The target is the small subunit of bacterial 3-isopropylmalate dehydratase.

Target sequence: MKRQLGRAWVFGDDVDTDLIYHNKYLAETDPEQMPQYAFEYYPGMEEFAKEVKPGDFVVAGKNFGCGSSREHAVYCLKYAGVPCILAETCSRIYYRNAINNGYPVLFVKGLSQSIKAGEIRTGDLLEVDLDTGAIRVERTGQELYGDAVSDLERDIMRAGGLFQYMKLARNR

Starting minibinder: NEFREEKLQMMEILAGEELDEATEEKVNELLDEFFEKEEEAEDPREAKRAYLEFIRAFTEYFVETYN

The two are predicted to dock like this:
């Protein structure tokens, strides 16, 4: 889980689960098919699913993933190849779904204000170190700090999710 | 709803084993500790840490009890 280099997709505050993954697509059960619907109904980001590249990051302000509980909102980003979400805050429902699925959300103090100030913009190249939580914006040289991915989170990621992690633990 | 789902996920992993009263009491104790810490959390890192502590404590109990 070394340094990640990718382009930022920058959102605002209060990105709810319907904006991440609209409820009209809840019948989809194959996680590999969910990325095509990501942010389709977010004004200005309708092309995210067609333009995102594996390694790109989602950057958001406060209350990312607010609204209804929806694992699709985690899967659609994880299976798009987005290595982690950078957010100032995240709803309790969303981050627990993310942890359960071995998907990192890094909490970055002040990120909402950094977005509003234009210090991070869509298209910016970011270097993210999941082991330390260090983030560097290449355009500006700005350094930001999220929380590091814990050892338990790594174990859940390596297992492929919480269910798989606990099955491995049961089997010794 | 999300807490019910998490409890069901844990019970599914334990499927095929009869849960005794001591296990149910332990799970409830760990959930109570988690909910208290999450409610008291002042920033998202504290809430996340509380959830990870819950997962770790349950996993350790599960391995010791059903291994």
């Amino acid at each position: 889980m070394k340094r990640q280099l990718g382009r930022a997709w920058v959102f605002g505050d209060d990105v709810d689960t319907d904006l991440i993954y609209h409820n009209k697509y809840l019948a989809e059960t194959d996680p590999e098919q969910m990325p095509q619907y990501a942010f389709e109904y977010y004004p200005g980001m309708e092309e995210f699913a067609k333009e995102v590249k594996p390694g790109d990051f989602v950057v958001a302000g406060k209350n990312f993933g607010c609204g209804s509980s929806r694992e699709h909102a985690v899967y659609c980003l994880k299976y798009a190849g987005v290595p982690c979400i950078l957010a100032e805050t995240c709803s309790r429902i969303y981050y627990r779904n993310a942890i359960n699925n071995g998907y990192p959300v890094l909490f970055v103090k002040g990120l909402s204000q950094s977005i509003k100030a234009g210090e991070i913009r869509t298209g910016d190249l970011l270097e993210v170190d999941l082991d330390t939580g260090a983030i560097r914006v290449e355009r500006t040289g700005q350094e930001l700090y999220g929380d590091a991915v814990s050892d338990l989170e790594r174990d859940i990621m390596r297992a492929g999710g919480l269910f798989q992690y606990m099955k491995l633990a049961r089997n010794r | 709803n999300e807490f019910r789902e998490e409890k069901l996920q844990m019970m599914e992993i334990l499927a095929g084993e009869e849960l005794d009263e001591a296990t149910e009491e332990k799970v409830n104790e760990l959930l109570d500790e988690f909910f208290e810490k999450e409610e008291e959390a002042e920033d998202p890192r504290e809430a996340k840490r509380a959830y990870l502590e819950f997962i770790r404590a349950f996993t350790e109990y599960f391995v010791e009890t059903y291994n």

All structures and binding outcomes here are computational predictions, and none has been measured.

## Step 1

The binder takes Q9->L and R56->W. Q9 has no stable contact, and R56 grazes target L152. Predicted affinity is essentially unchanged, so the starting design remains the parent sequence. The leucine meets target L162 and the tryptophan L152, but this added nonpolar contact brings no evident benefit.

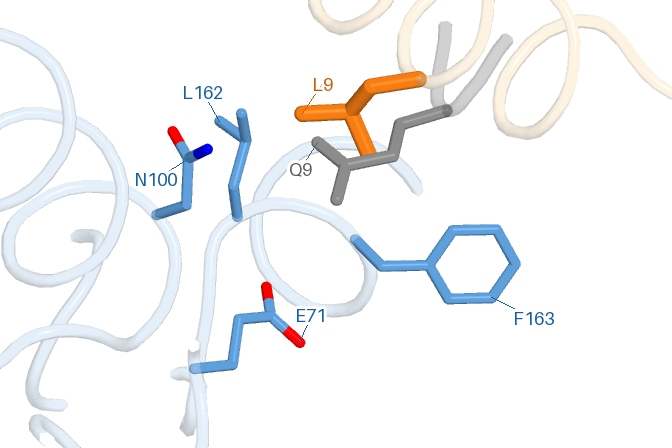
Q9->L near target L162 and F163, with the old side chain gray, the new one orange and target residues blue. Dashes in these pictures mark polar contacts in a single prediction; only those that persist from model to model count as bonds in the text.

## Step 2

K7->R changes a residue without a steady partner, and T59->V one resting against target Y165. The result is a better predicted binder and becomes the parent sequence. The arginine only brushes target N100, while the valine contacts both Y165 and M166. Trading a hydroxyl for a methyl plausibly suits that nonpolar patch, though neither substitution is tested alone.

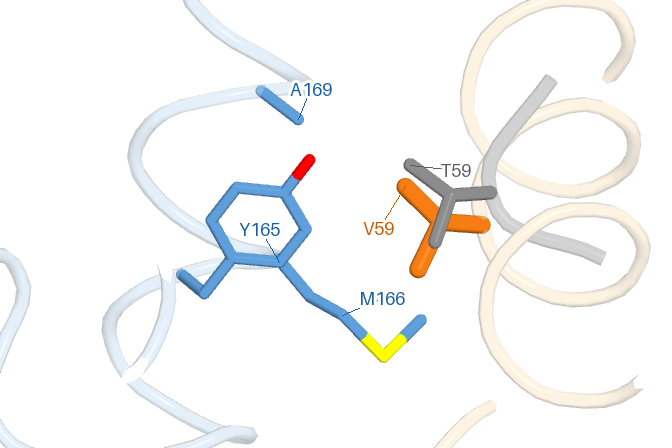
T59->V beside target Y165, M166 and A169.

## Step 3

E38->M, R56->P and F62->V come together. Binder E38 lies against target R92, hydrogen-bonds to Y95 and forms a salt bridge with R96. Binder R56 touches target L152, and F62 covers target M166 and R170. Predicted affinity decreases sharply. No reliable pose emerges, so the cause is uncertain, but a lost charge pair and a proline within helix 3 are both plausible.

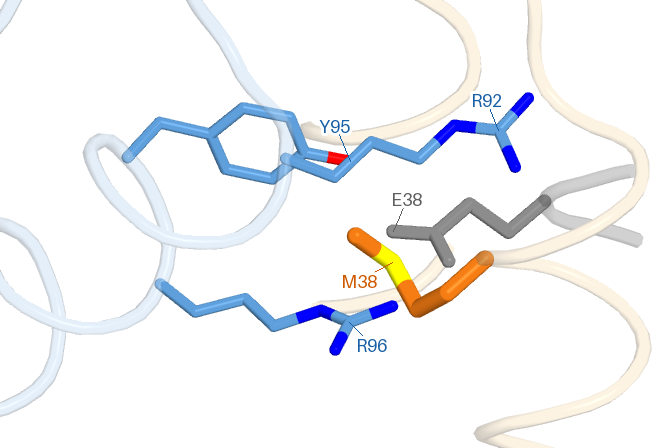
E38->M, overlaid on the parent's pose, with target R92, Y95 and R96.

## Step 4

M10->I, F58->M and F62->Q replace three residues around target M166. M10 also reaches target L162 and F163, and F62 target R170. This is a much poorer predicted binder. The isoleucine leaves that patch, the methionine only skims it, and the glutamine keeps just M166. Binder L14 also loses target F163 and K167, suggesting that the whole hydrophobic cluster loosens.

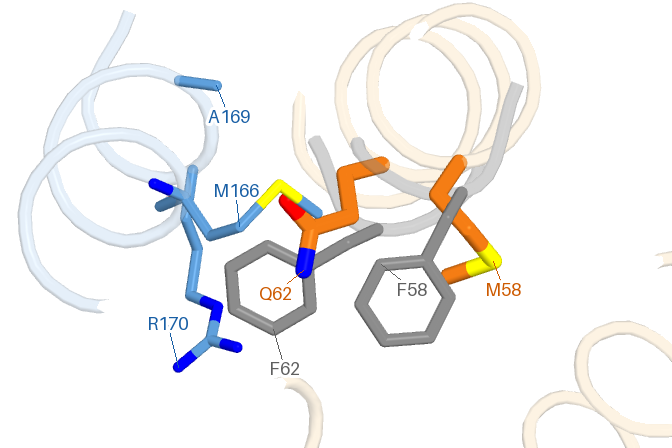
F62->Q and F58->M around target M166, A169 and R170.

## Step 5

P44->V alters a proline seated on target T89 and F107, while N67->G trims a terminal residue grazing target R170 and R172. Predicted affinity decreases. The valine adds target Y95 and the glycine still brushes R170, but binder helix 1 loses contacts. Proline may help by shaping the start of helix 3.

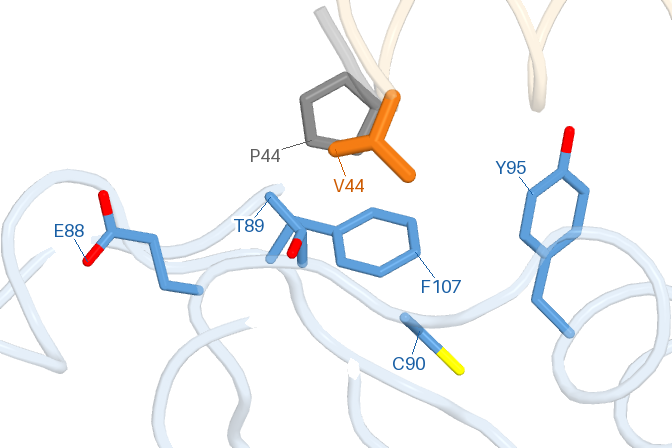
P44->V next to target T89, Y95 and F107.

## Step 6

Next are I13->V, P44->I and A47->R. On the target, the old residues touch F163, the T89/F107 pair and Y95, respectively. The variant is a poorer predicted binder. The valine leaves target F163, the isoleucine adds Y95, and the arginine keeps the backbone hydrogen bond to Y95 without alanine's packing. Compact residues may fit the start of helix 3 best.

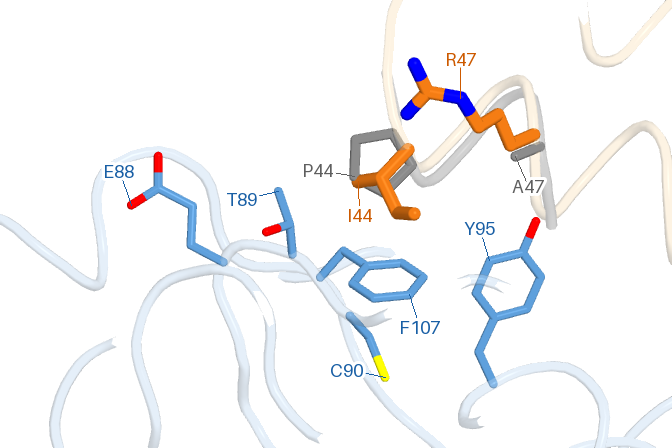
P44->I and A47->R with target T89, Y95 and F107.

## Step 7

F34->D replaces a ring lying against target R96, and L52->G removes a side chain contacting target I99, L152 and E153. Predicted affinity goes down. The aspartate forms a salt bridge with R96, but the glycine scarcely reaches L152. Lost packing and a more flexible helix probably outweigh the new charge pair.

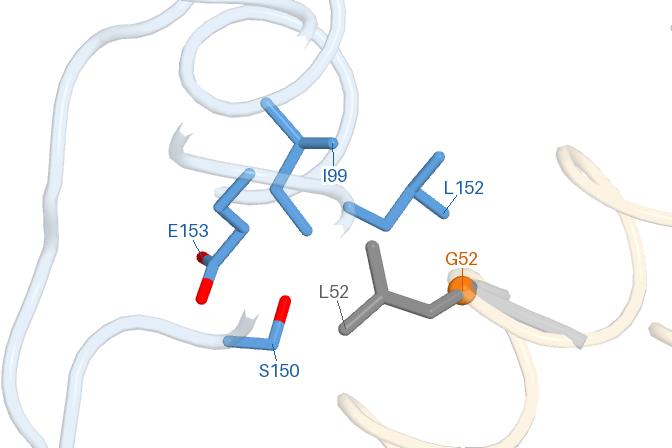
L52->G facing target I99, L152 and E153.

## Step 8

P44->R changes the proline on target T89 and F107, and F58->L the ring on target M166. Together they give a poorer predicted binder. Those contacts persist, and the arginine adds target R92 and a hydrogen bond to the C90 backbone. Binder L14, however, loses target F163 and K167, so rearranged helix 1 contacts may be the cost.

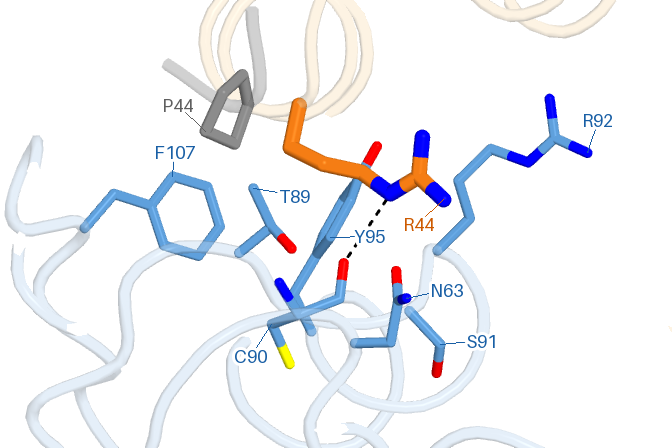
P44->R among target T89, C90, R92 and F107.

## Step 9

This step combines E21->P, R45->V and F58->Y. E21 has no steady partner, and F58 touches target M166. Binder R45 hydrogen-bonds to the target backbone at F107 and Y145 and lies along F107 and D147. Predicted affinity decreases. The valine keeps the packing without the hydrogen bonds, the tyrosine retains M166, and the proline finds no partner. The contacts do not single out a cause, though proline could strain helix 2.

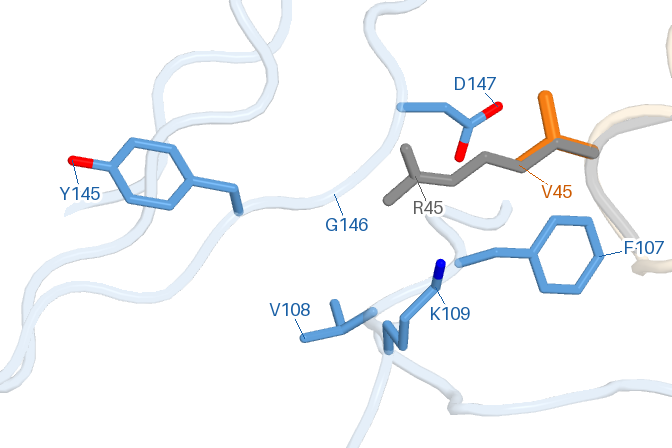
R45->V near target F107, Y145 and D147.

## Step 10

The substitutions are L14->D, I55->W and V63->M. L14 nestles against target F163, M166 and K167, with a backbone hydrogen bond to R170. I55 touches target L152, and V63 target A169. A large decrease in predicted affinity follows. The aspartate only grazes target R170, the tryptophan sits on L162, and the methionine hardly reaches A169. Placing a charge in a hydrophobic patch is a likely penalty.

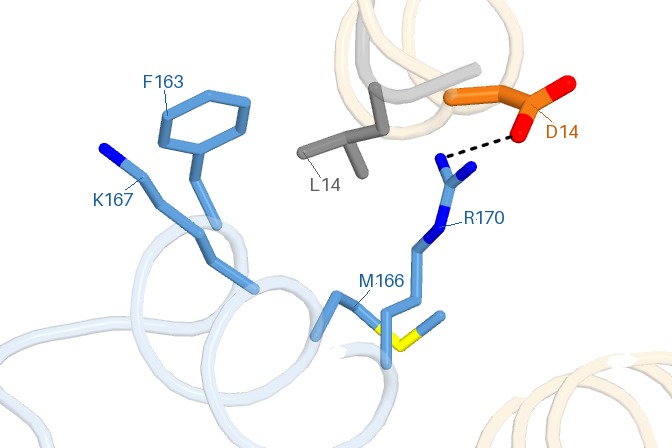
L14->D beside target F163, M166, K167 and R170.

## Step 11

E2->R, F3->M and I13->R all fall in helix 1. E2 has no stable contact, F3 leans on target R96, and I13 on target F163. Predicted affinity increases, and all three join the parent sequence. The new residues keep both contacts, and binder R2 brushes target S69. Such similar contacts do not explain the gain, although reducing the binder's negative charge might contribute.

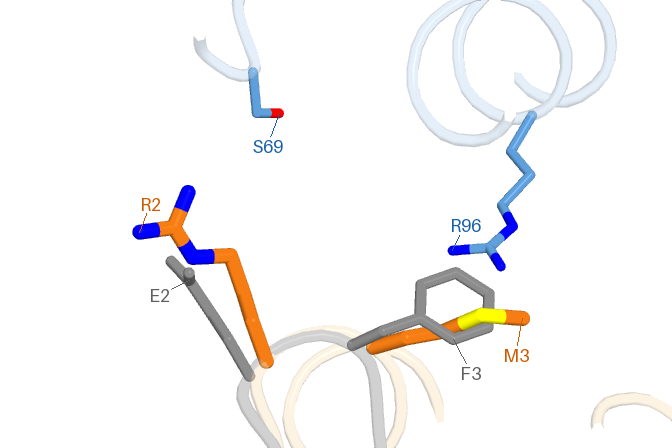
F3->M and E2->R with target S69 and R96.

## Step 12

L14->Y and F62->I change residues along the target helix running from F163 to R170, and P44->I replaces the proline on target T89 and F107. The design is a poorer predicted binder. The tyrosine gives up target F163 and K167, binder I62 loses target R170, and binder I44 adds target Y95. Thinner coverage of that helix may be responsible.

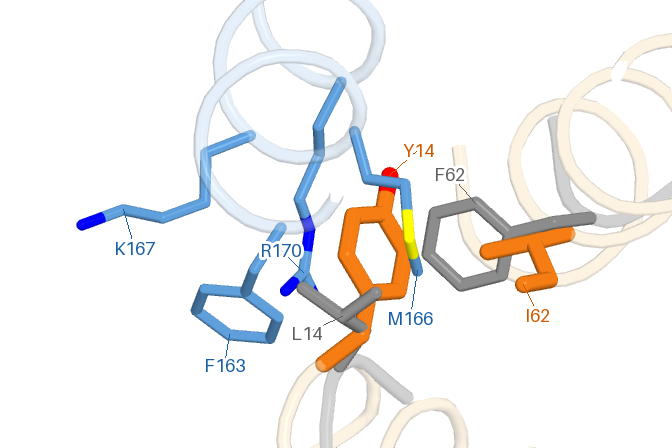
L14->Y and F62->I along target F163, M166, K167 and R170.

## Step 13

Helix 3 receives Y51->I, I55->R and F62->L. Y51 lies against target R96, I99 and N100, hydrogen-bonding to the last. I55 contacts target L152 and L162, and F62 target M166 and R170. Predicted affinity decreases steeply. The binder cannot be placed with confidence, perhaps because it loses the tyrosine's contacts and pushes a charge between two target leucines.

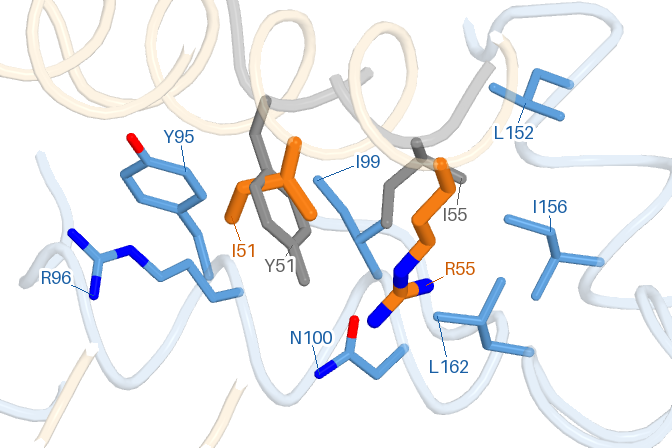
I55->R and Y51->I, overlaid on the parent's pose, near target I99, N100, L152 and L162.

## Step 14

Here the set is E38->Y, K48->I and Y51->D. E38 and Y51 engage the target helix spanning R92 to N100. Binder K48 forms salt bridges with target D147 and E153, touches F107 and hydrogen-bonds to the V105 backbone. The outcome is a far poorer predicted binder. No dependable pose is found, plausibly because several complementary polar groups disappear at once.

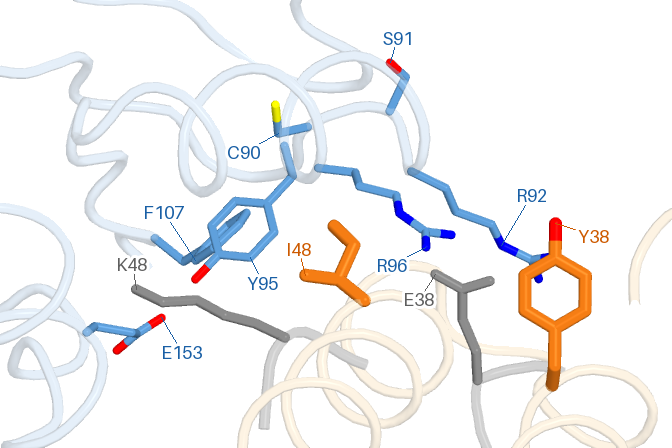
K48->I and E38->Y with target R92, R96, F107 and E153.

## Step 15

P44->I is combined with F58->R and N67->Y. The proline sits on target T89 and F107, the phenylalanine on M166, and the asparagine just reaches R170. Predicted affinity decreases greatly. The isoleucine adds target Y95 and the tyrosine settles against R170, but the arginine only skims L162 and M166. Its charge probably suits that nonpolar surface badly.

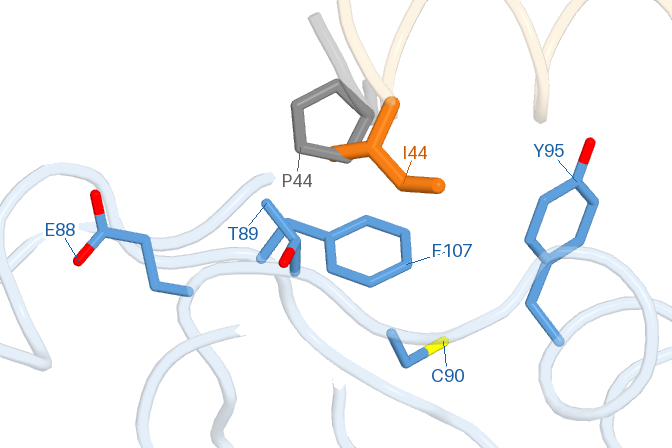
P44->I beside target T89, Y95 and F107.

## Step 16

L14->F enlarges the residue on target F163, M166 and K167, while Y51->D replaces the ring on target R96, I99 and N100. The pair makes a much poorer predicted binder. The phenylalanine preserves leucine's contacts, whereas the aspartate touches target Y95 and I99 but loses R96 and N100. That points toward Y51->D as the cause, without isolating it.

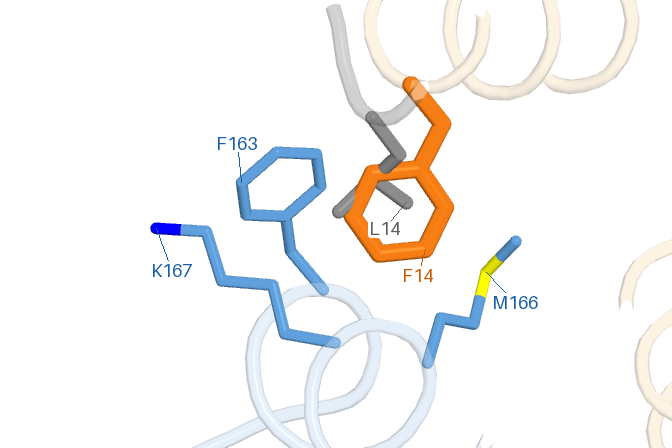
L14->F against target F163, M166 and K167.

## Step 17

R45->V returns, now with Y61->H. R45 hydrogen-bonds to the target backbone at F107 and Y145, and binder Y61 has no steady partner. Predicted affinity stays about level, and the parent sequence is retained. The valine still rests on target F107 and D147, while the histidine makes no lasting contact. The hydrogen bonds thus appear dispensable, which shifts suspicion in step 9 toward E21->P or F58->Y.

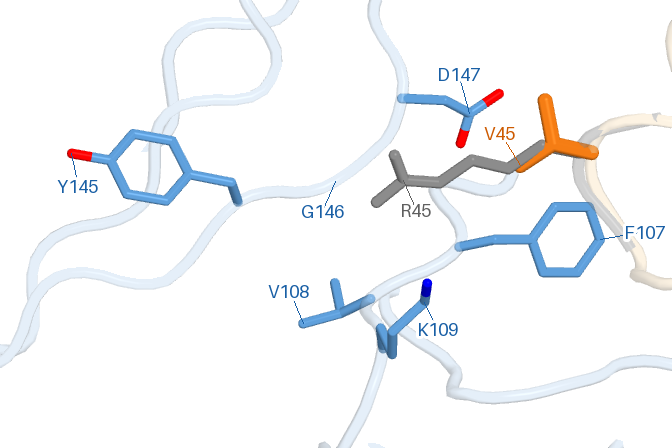
R45->V alongside target F107, Y145 and D147.

## Step 18

The binder takes L14->M, F34->Y and F62->V. L14 and F62 share the target helix from F163 to R170, and F34 touches target R96. There is a steep decrease in predicted affinity. The tyrosine adds a hydrogen bond to R96 and the valine keeps target M166 and R170, but the methionine trades F163 and K167 for L162. A looser fit at binder positions 14 and 62 may be the reason.

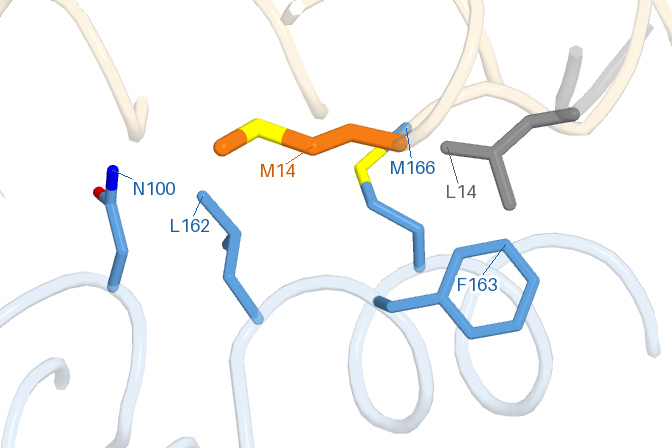
L14->M, with the parent overlaid on the new pose, near target L162, F163 and M166.

## Step 19

R13->V, K48->E and L52->F are made together. R13 touches target F163, K48 pairs with target D147 and E153, and L52 contacts target I99, L152 and E153. This variant is a far poorer predicted binder. The pose shifts: the glutamate pairs with target R96, the phenylalanine spreads onto Y95, R96 and I156, and the valine moves to L162 and M166. Repulsion from the acidic pair, perhaps with crowding by the ring, could drive the move.

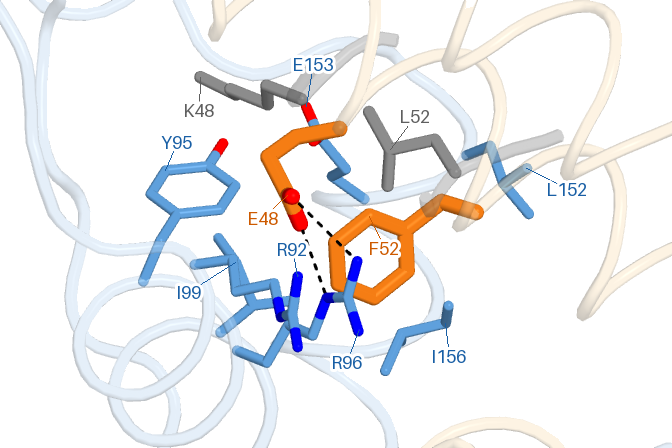
L52->F and K48->E among target R96, I99, L152 and E153.

## The resulting design and what the target favors

The best design comes from step 11 and carries E2->R, F3->M, K7->R, I13->R and T59->V. It is a far better predicted binder than the start, with a confidently modelled interface.

Final sequence: NRMREERLQMMERLAGEELDEATEEKVNELLDEFFEKEEEAEDPREAKRAYLEFIRAFVEYFVETYN

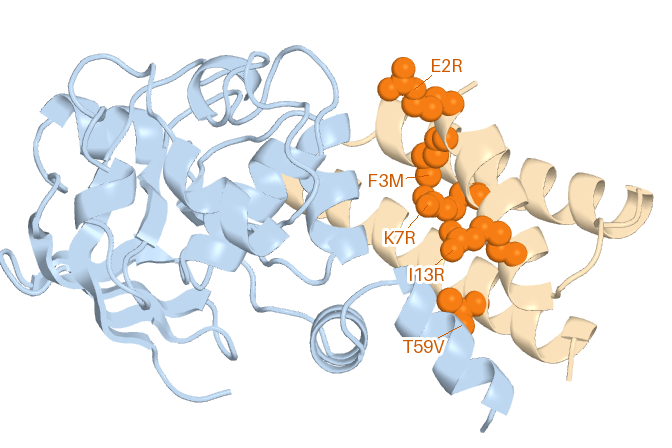
The final complex, with the target pale blue, the binder pale orange and side chains that differ from the start as orange spheres.

Because substitutions always come in groups, preferences at single positions are inferences. The predictions favor nonpolar coverage of the target helix from L162 to R170, supplied by binder M10, L14, F58, V59, F62 and V63. Binder L52 and I55 extend that aliphatic surface around target L152.

Elsewhere, they favor matched polar groups: an acid at binder 38 for target Y95 and R96, a lysine at 48 for target D147 and E153, and a tyrosine at 51 to cover target I99 and hydrogen-bond to N100. Proline is preferred at binder 44, since every variant replacing it has lower predicted affinity despite added local contacts. Binder positions 9, 45 and 61 appear more tolerant.

The predictions argue against charges at binder 14, 51, 55 or 58, charge reversal at 48, smaller side chains at 62, and new prolines or glycines within helices.